# A nanobody on two helices of a YCII-related protein

The starting design was a nanobody (VHH) modelled against a YCII-related domain-containing protein from Rhodobacterales, possibly one domain of the full protein. All structures and binding outcomes here are computational predictions, and none has been measured.

Target sequence: MIEKSIEIYYDVSTILHAPGGDLLAALEFRNDALEVIDAALEDAGAGEWEGAEIGTDPLTGAPEVNFGFAVDDFDLAEAIVRAAVADTPYVGIREIRRSEQGAPHYA

Starting nanobody: EVQLVESGGGLVQPGGSLRLSCAASGGSISSYVIGWFRQAPGKEREFVAAILRRGGNPAYADSVKGRFTISADNSKNTAYLQMNSLKPEDTAVYYCAKLANRGKNDWGQGTLVTVSS

The two are predicted to dock like this:
Amino acid sequence: MIEKSIEIYYDVSTILHAPGGDLLAALEFRNDALEVIDAALEDAGAGEWEGAEIGTDPLTGAPEVNFGFAVDDFDLAEAIVRAAVADTPYVGIREIRRSEQGAPHYA
Amino acid sequence: EVQLVESGGGLVQPGGSLRLSCAASGGSISSYVIGWFRQAPGKEREFVAAILRRGGNPAYADSVKGRFTISADNSKNTAYLQMNSLKPEDTAVYYCAKLANRGKNDWGQGTLVTVSS
Repeated sequence: MIEKSIEIYYDVSTILHAPGGDLLAALEFRNDALEVIDAALEDAGAGEWEGAEIGTDPLTGAPEVNFGFAVDDFDLAEAIVRAAVADTPYVGIREIRRSEQGAPHYA
Repeated sequence: EVQLVESGGGLVQPGGSLRLSCAASGGSISSYVIGWFRQAPGKEREFVAAILRRGGNPAYADSVKGRFTISADNSKNTAYLQMNSLKPEDTAVYYCAKLANRGKNDWGQGTLVTVSS
């Protein structure tokens, strides 16, 4: 079975406006953004939370936060996400990355 | 159990407008996320727009953003899709759906929109 997911990325420097970033503030931002997005996706039956991370962008080394959802319809899920964060402090999404696993995931 | 009936489809010239209606019975539309989808001949059904239960910003597919507007009138228990600046590629059967939170969506029978010179 092919499993679809989206991963939502924010740059820490963009959300914190501080050199090096405040780790606690980045985690709080990530968790608050996740809560808003998760509630919207759950309300529409459009996604299920898979996890959250904090780290660095492998291309630039810049700090980032991200979290992901299992989805059935990429276009619906992305549209819900962008609508949910509009007019909130969480509008600064750097990227929504689509992913599919090729081979069946289950035994 | 909510039942949905679409109406308002028809033939329109490019650049024209139509308003689709999705009348609900057996439950209040304000209790559900209502979505519009469309299916052109030979293509898979695709998402168009959705409106969340308690207001909030409606969600739109990129291909219709700025041209289509989804809304609801709770007193009439009806959702609407206002389609402006129509293009031939908007030709499709349009479906209204209650977006299911653990199951499959409940679909109407569809209404045909044809955009042609």

Residues are numbered sequentially along each chain, not by an antibody scheme. The nanobody lay across two alanine-rich target helices. On one, its CDR1 residue Val33 rested against target Asp43 and Ala44, while Arg53 in CDR2 formed a salt bridge with Asp43. On the other, framework Phe47 covered target Asp75, Leu76 and Ala79, and Ala59 in CDR2 met Ala79 and Ile80. Nearby, the binder's Asn57 hydrogen-bonded to target Asp87 and the Ala83 backbone. Leu99 in CDR3 spanned the helices, touching target Ala44 and Leu76.

Each variant was compared with the parent sequence, the best design up to that point.

## CDR3 and CDR2 along the Ala40–Gly45 stretch

In CDR3, p.Ala100Gly was expected to help. Both alanine and glycine only grazed target Ala44 and Gly45, but CDR2 gained contacts: Leu52 settled against target Ala40, and Arg53 added backbone-mediated hydrogen bonds with Asp43. Glycine's flexibility may have eased the fit in this particular background. The variant became the parent sequence.

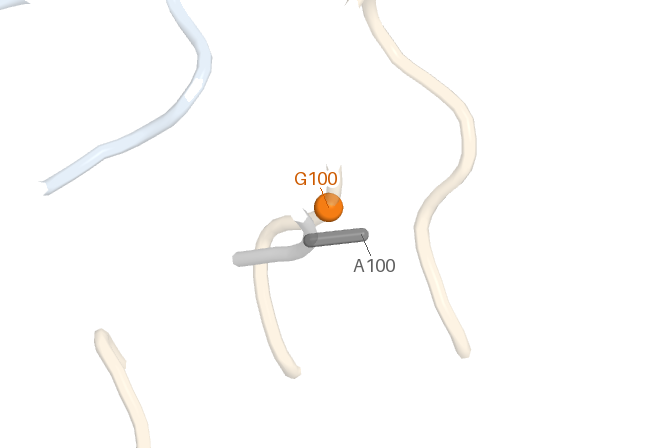
The p.Ala100Gly site, with no target residue near enough to draw; close-ups show old side chains in gray, new ones in orange and target residues in blue. Each close-up shows one of several predicted models, with close polar atoms joined by dashes; the text goes by what most predictions agree on, which may be fewer bonds.

With p.Leu52Trp in CDR2, the modelled interface deteriorated sharply. Leucine had rested on target Ala40, whereas the tryptophan variant could not be placed reliably. The large indole ring probably needed more room than this spot offered.

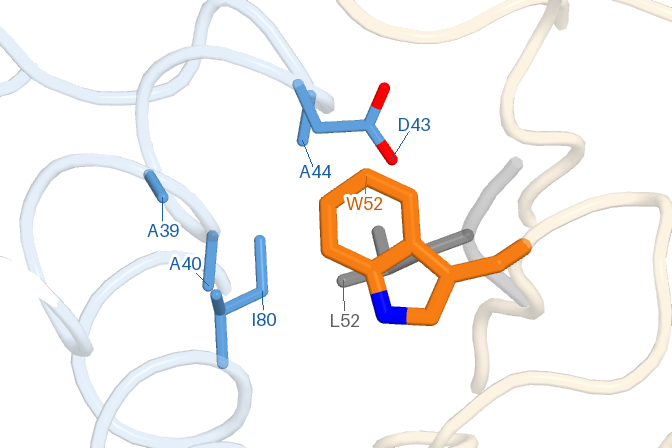
The p.Leu52Trp variant laid onto the parent's pose, near target Ala40, Asp43, Ala44 and Ile80.

The CDR3 pair p.Arg102Gln/p.Gly103Ser left predicted binding about the same. Arg102 had formed salt bridges with target Glu48 and Asp72 and a backbone hydrogen bond with Gly45, while Gly103 had only brushed the surface. Neither replacement held a lasting contact, and the binder's Leu52 shifted from target Ala40 to Ile80 and Ala83. Those salt bridges seemed dispensable, perhaps because exposed charges are already well satisfied by water. The parent was kept.

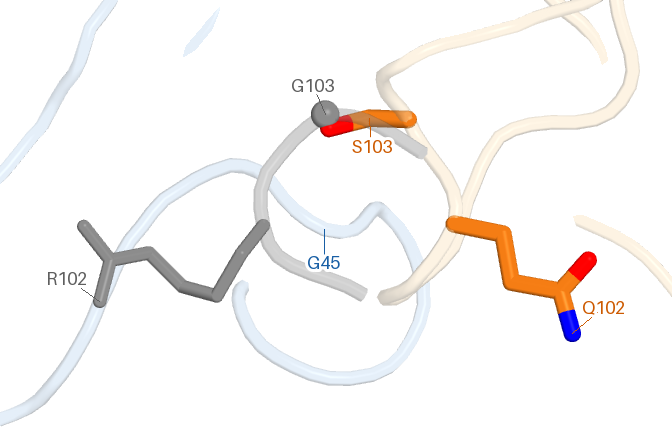
The p.Arg102Gln/p.Gly103Ser substitutions near target Gly45, with the old binder laid onto the new pose.

The p.Gly100Ser variant was predicted to bind more weakly. Serine, like glycine, made only glancing contact with target Ala44 and Gly45, so its hydroxyl found no steady partner. The contacts that Leu52 and Arg53 had gained alongside Gly100 disappeared, suggesting an indirect effect on how the nanobody sat.

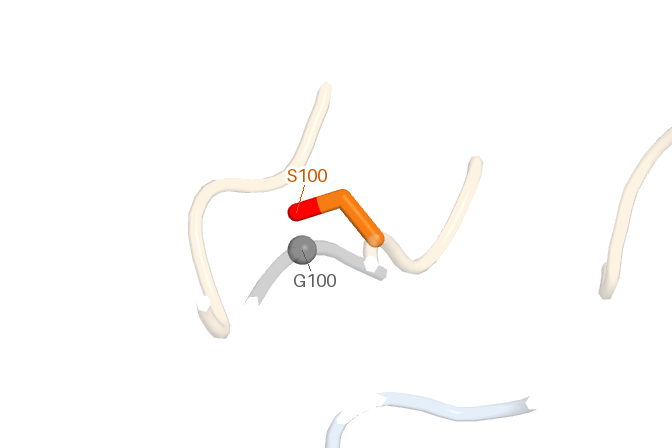
The p.Gly100Ser site, with no target residue close enough to be drawn.

## Around the target's Asp43

Combining two CDR2 substitutions, p.Leu52Trp/p.Arg53His was expected to hurt badly. The parent's contacts from Leu52 to target Ala40 and from Arg53 to Asp43 gave way to a model with no dependable binding position. Trp52 had done as much alone, so histidine's share could not be judged.

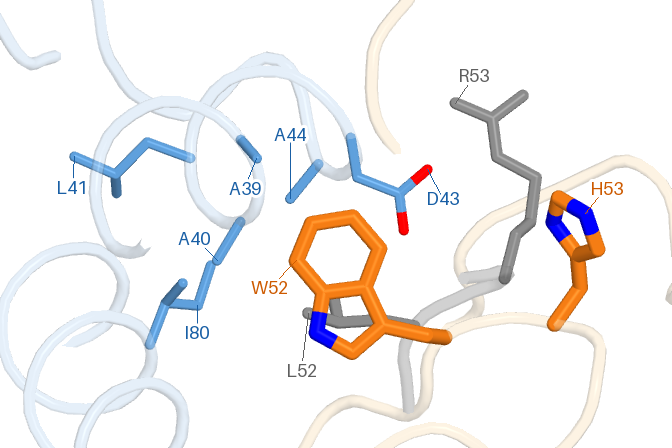
The p.Leu52Trp/p.Arg53His variant laid onto the parent's pose, beside target Ala39, Ala40, Asp43, Ala44 and Ile80.

In CDR1, p.Val33His made the modelled interface much worse. Valine had fitted against target Asp43 and Ala44, but with histidine the docking became uncertain. A larger, polar ring was probably a poor substitute for a compact hydrophobic group so close to the helix.

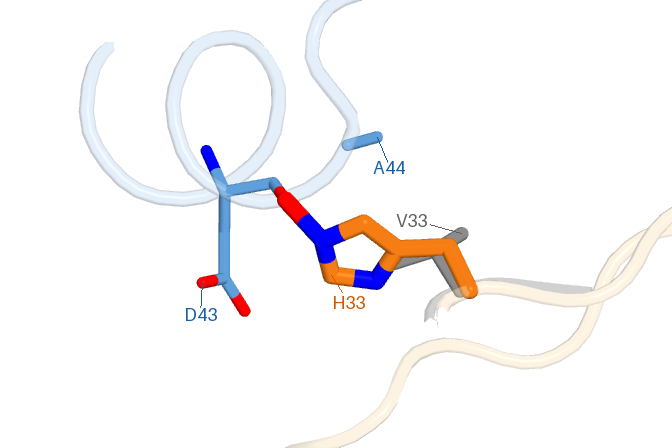
The p.Val33His substitution beside target Asp43 and Ala44.

Predicted binding weakened greatly with p.Arg53Glu. Arginine had paired its positive charge with target Asp43, and glutamate put a negative charge next to that same carboxylate. The binder's Arg102 also lost its backbone bond to target Gly45. New contacts from Leu52 and Gly100 apparently could not offset the change from attraction to repulsion.

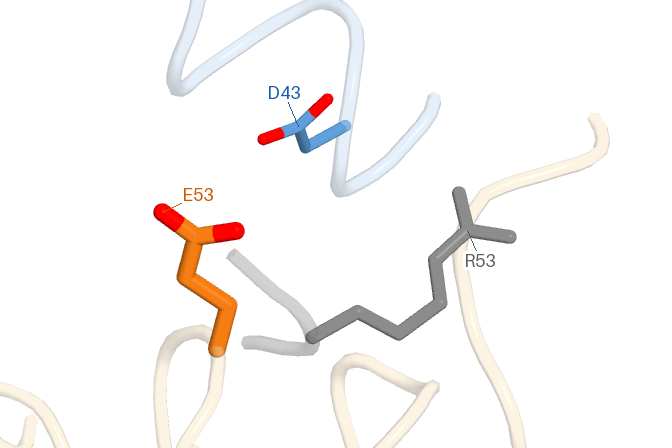
The p.Arg53Glu substitution facing target Asp43.

## The Gly45 loop and the neighbouring helices

The modelled interface improved with p.Ile34Val/p.Asn105Tyr. Position 34 in CDR1 had no stable target contact before or after. In CDR3, Asn105 had none either, but tyrosine lay against target Gly45 and Leu76 and hydrogen-bonded to the backbone of Ala44 and Gly45. Its ring and hydroxyl suited a patch offering both nonpolar surface and accessible backbone.

Elsewhere in the binder, Leu52 moved from target Ala40 to Ile80 and Ala83, Asn57 reached the Ala86 backbone, and Arg53 gave up its backbone-mediated bonds with Asp43. Tyrosine looked the likelier contributor, although this pair could not separate the effects. Both substitutions entered the parent sequence.

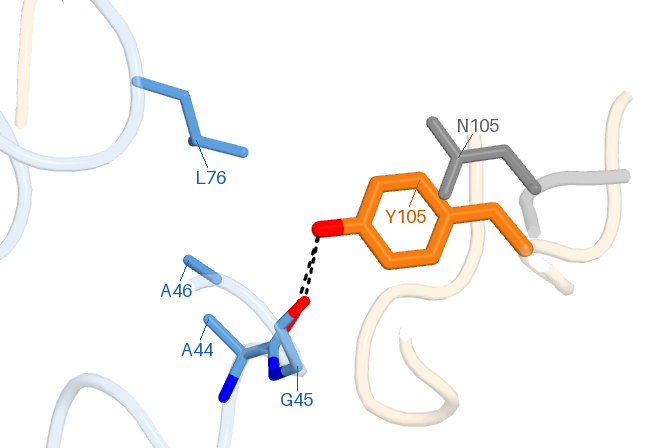
The p.Asn105Tyr substitution among target Ala44, Gly45, Ala46 and Leu76.

Also in CDR3, p.Asn101Arg was expected to make little difference. Both residues merely skimmed target Gly45, and the added charge found no partner. The backbone bond that the parent's Gly100 now made with target Ala44 was lost without evident cost. Asn101 stayed.

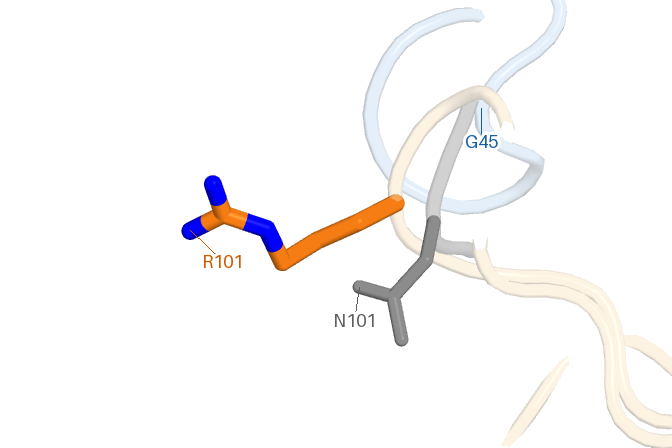
The p.Asn101Arg substitution near target Gly45.

With p.Arg53Tyr, the nanobody was predicted to bind far more weakly. Tyrosine touched target Asp43 but could not replace the salt bridge, and the binder's Leu52 and Asn57 lost contacts with target Ala83 and Ala86, respectively. Together with the glutamate result, this suggested that position 53 needed positive charge, beyond simply avoiding repulsion.

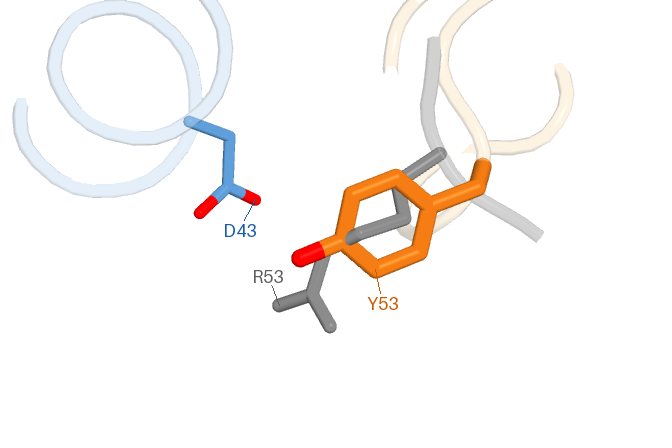
The p.Arg53Tyr substitution against target Asp43.

The substitution p.Tyr105Met was expected to hurt. Methionine only brushed target Leu76, giving up tyrosine's packing on Gly45 and its hydrogen bonds to the Ala44 and Gly45 backbone. This single change supported a role for tyrosine itself, which a flexible hydrophobic chain did not fill.

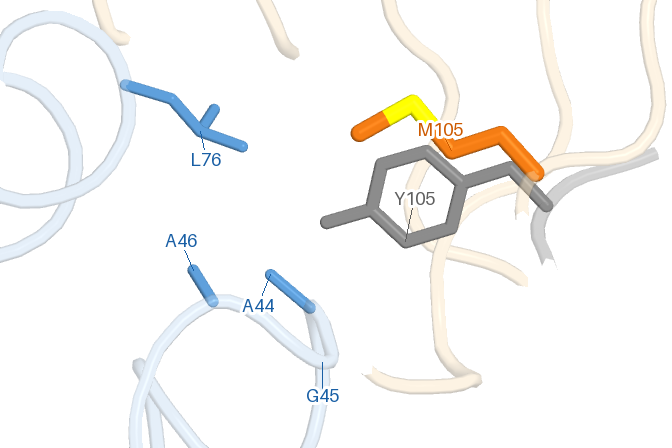
The p.Tyr105Met substitution beside target Ala44, Gly45, Ala46 and Leu76.

## CDR2 on the Ala79–Ala84 face

At p.Ala59Val, the modelled interface deteriorated steeply. Valine still met target Ala79 and Ile80, as alanine had, but the binder's Phe47 lost Ala79, Leu52 lost Ala83, and Asn57 lost its bond to the Ala83 backbone. Arg102 picked up contacts with target Ala46, Gly47 and Ala70. The extra bulk may have wedged the nanobody away from the helix.

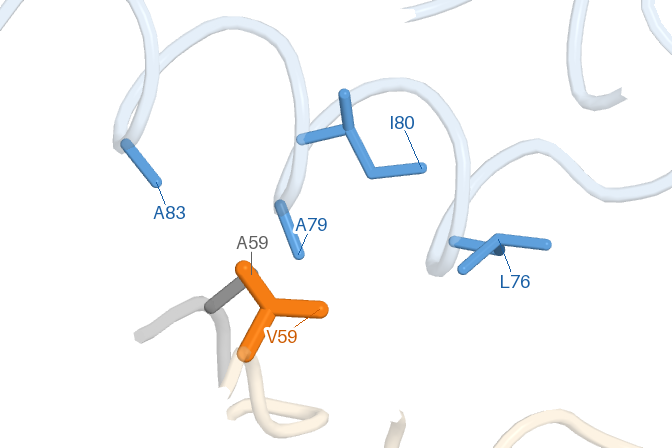
The p.Ala59Val substitution facing target Leu76, Ala79, Ile80 and Ala83.

The p.Gly55Asn variant was predicted to bind more tightly. Glycine had made no lasting contact, whereas asparagine hydrogen-bonded to the backbone of target Ala83. Near the end of a helix, backbone carbonyls are often available to a short amide like this. The binder's Arg54 also came to rest on target Ala39 and Asp43, while Asn57 released Ala86. Asn55 was carried forward.

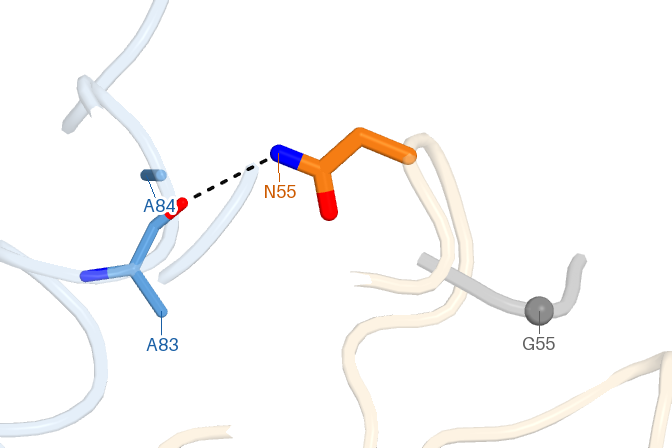
The p.Gly55Asn substitution near target Ala83 and Ala84, with the old binder laid onto the new pose.

Introducing p.Ala59Met was expected to hurt severely. Alanine had sat against target Ala79 and Ile80, and the methionine variant yielded no trustworthy arrangement. Since a branched and a flexible replacement both fared badly, limited space was the simplest explanation.

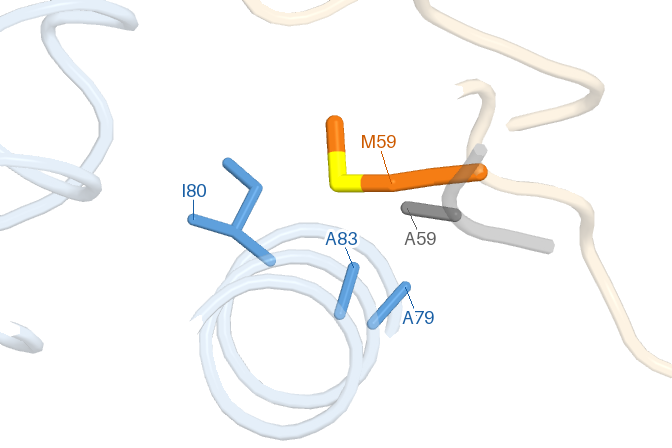
The p.Ala59Met substitution beside target Ala79, Ile80 and Ala83.

## CDR3 and CDR2 across both helices

The reversion p.Gly100Ala left the modelled interface essentially unchanged. Glycine's backbone had bonded to target Ala44, and alanine's bonded to Gly45 instead. Glycine's earlier advantage thus seemed to depend on the surrounding sequence, which now included Tyr105 and Asn55. The parent retained Gly100.

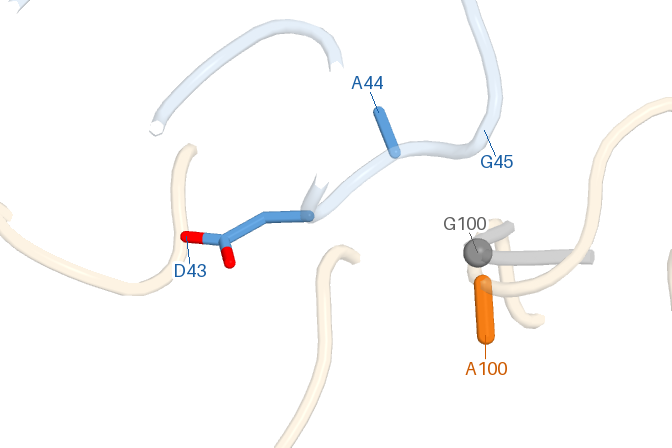
The p.Gly100Ala substitution near target Asp43, Ala44 and Gly45.

For p.Asn55Leu/p.Tyr105Thr, much weaker binding was predicted. Leucine traded the hydrogen bond to target Ala83 for packing on Ala84, and threonine kept none of tyrosine's contacts with Ala44, Gly45 and Leu76. The binder's Leu52 and Arg54 also lost some packing. Both substitutions removed bonds to the target backbone, and the damage could not be assigned to either alone.

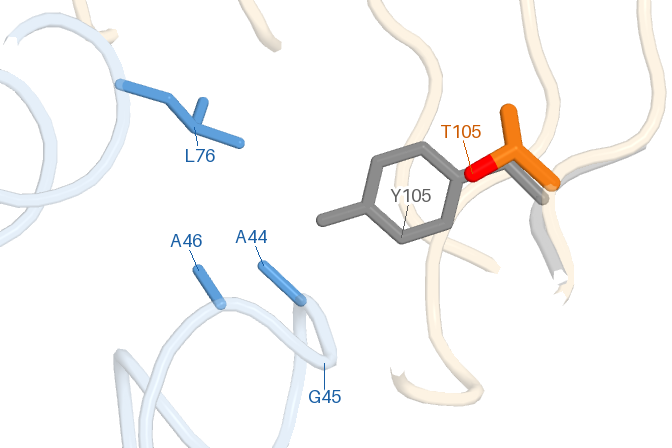
The p.Tyr105Thr substitution beside target Ala44, Gly45, Ala46 and Leu76.

Shortening a CDR3 side chain with p.Leu99Val caused a large deterioration in the modelled interface. Leucine had touched both target Ala44 and Leu76, but valine reached only Ala44. The binder's Phe47, Gly100 and Arg102 lost contacts too, although Asn55 gained a bond to the target's Ala84 backbone. Leucine's length probably mattered because it linked the two helices.

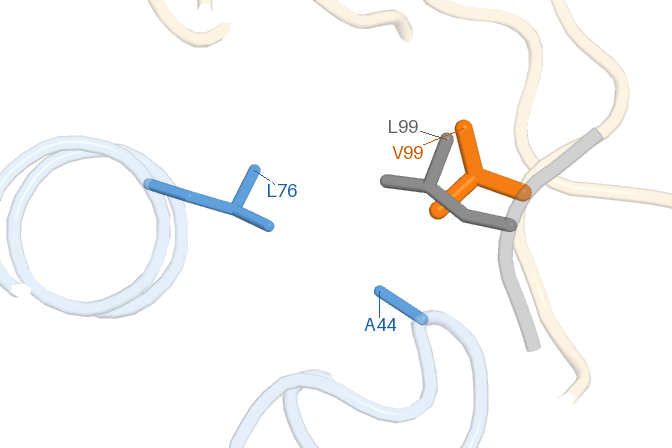
The p.Leu99Val substitution between target Ala44 and Leu76.

Back in CDR2, p.Asn57Asp was expected to hurt. Asparagine had leaned on target Ala83 and hydrogen-bonded to its backbone. Aspartate has nearly the same shape, but it lacks the amide donor and placed a negative charge near target Asp87. The binder's Asn55 also lost its bond to Ala83, so repulsion and lost hydrogen bonding may both have contributed.

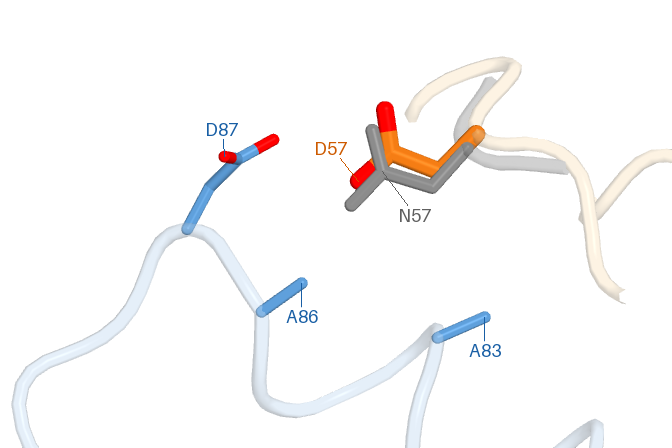
The p.Asn57Asp substitution near target Ala83, Ala86 and Asp87.

Predicted binding held roughly steady with p.Arg102His in CDR3. Arginine's salt bridges to target Glu48 and Asp72 gave way to a faint touch on Gly45, and the binder's Phe47 lost contact with target Asp75. As with the glutamine-containing variant, these charge pairs appeared to add little. Arg102 remained in the parent.

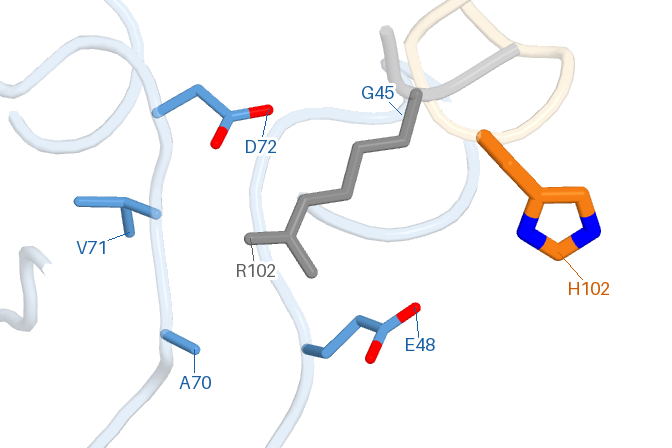
The p.Arg102His substitution near target Gly45, Glu48, Ala70, Val71 and Asp72.

## What this surface asks of a binder

The best design overall carried p.Ile34Val/p.Gly55Asn/p.Ala100Gly/p.Asn105Tyr. Its interface was modelled with confidence, and it was predicted to bind much more tightly than the starting nanobody.

Final nanobody: EVQLVESGGGLVQPGGSLRLSCAASGGSISSYVVGWFRQAPGKEREFVAAILRRNGNPAYADSVKGRFTISADNSKNTAYLQMNSLKPEDTAVYYCAKLGNRGKYDWGQGTLVTVSS

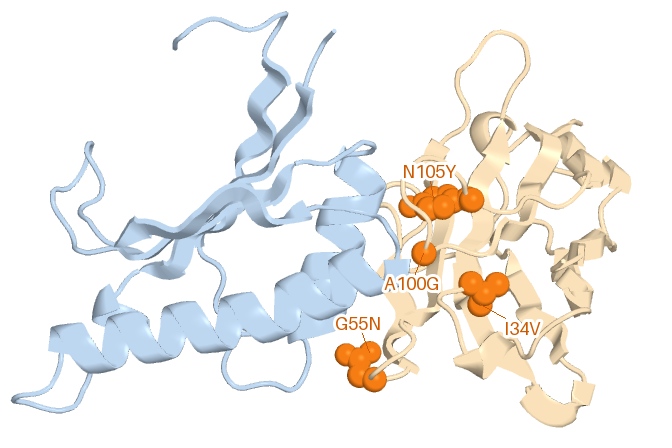
The final complex, with the target in pale blue, the binder in pale orange and side chains that differ from the start as orange spheres.

The predictions favored closely sized nonpolar side chains against the two helices: binder Val33 at target Asp43 and Ala44, Leu52 at Ile80, Ala83 and Ala84, Ala59 at Ala79 and Ile80, and Leu99 reaching both Ala44 and Leu76. Framework Phe47 covered target Leu76 and its neighbours, though it was never varied.

Around that core, the models favored hydrogen bonds to the target backbone, from binder Tyr105 to Ala44 and Gly45, and from Asn55 and Asn57 to Ala83. They also favored arginine at binder position 53, opposite target Asp43, which Arg54 joined in a salt bridge in the final model. Binder positions 101 and 102 were more forgiving, and position 100 accepted glycine or, in the later background, alanine.

The changes to avoid, by these predictions, were added bulk at binder positions 33, 52 and 59, a shorter side chain at 99, loss of Arg53 or Tyr105, and negative charge facing target Asp43 or Asp87.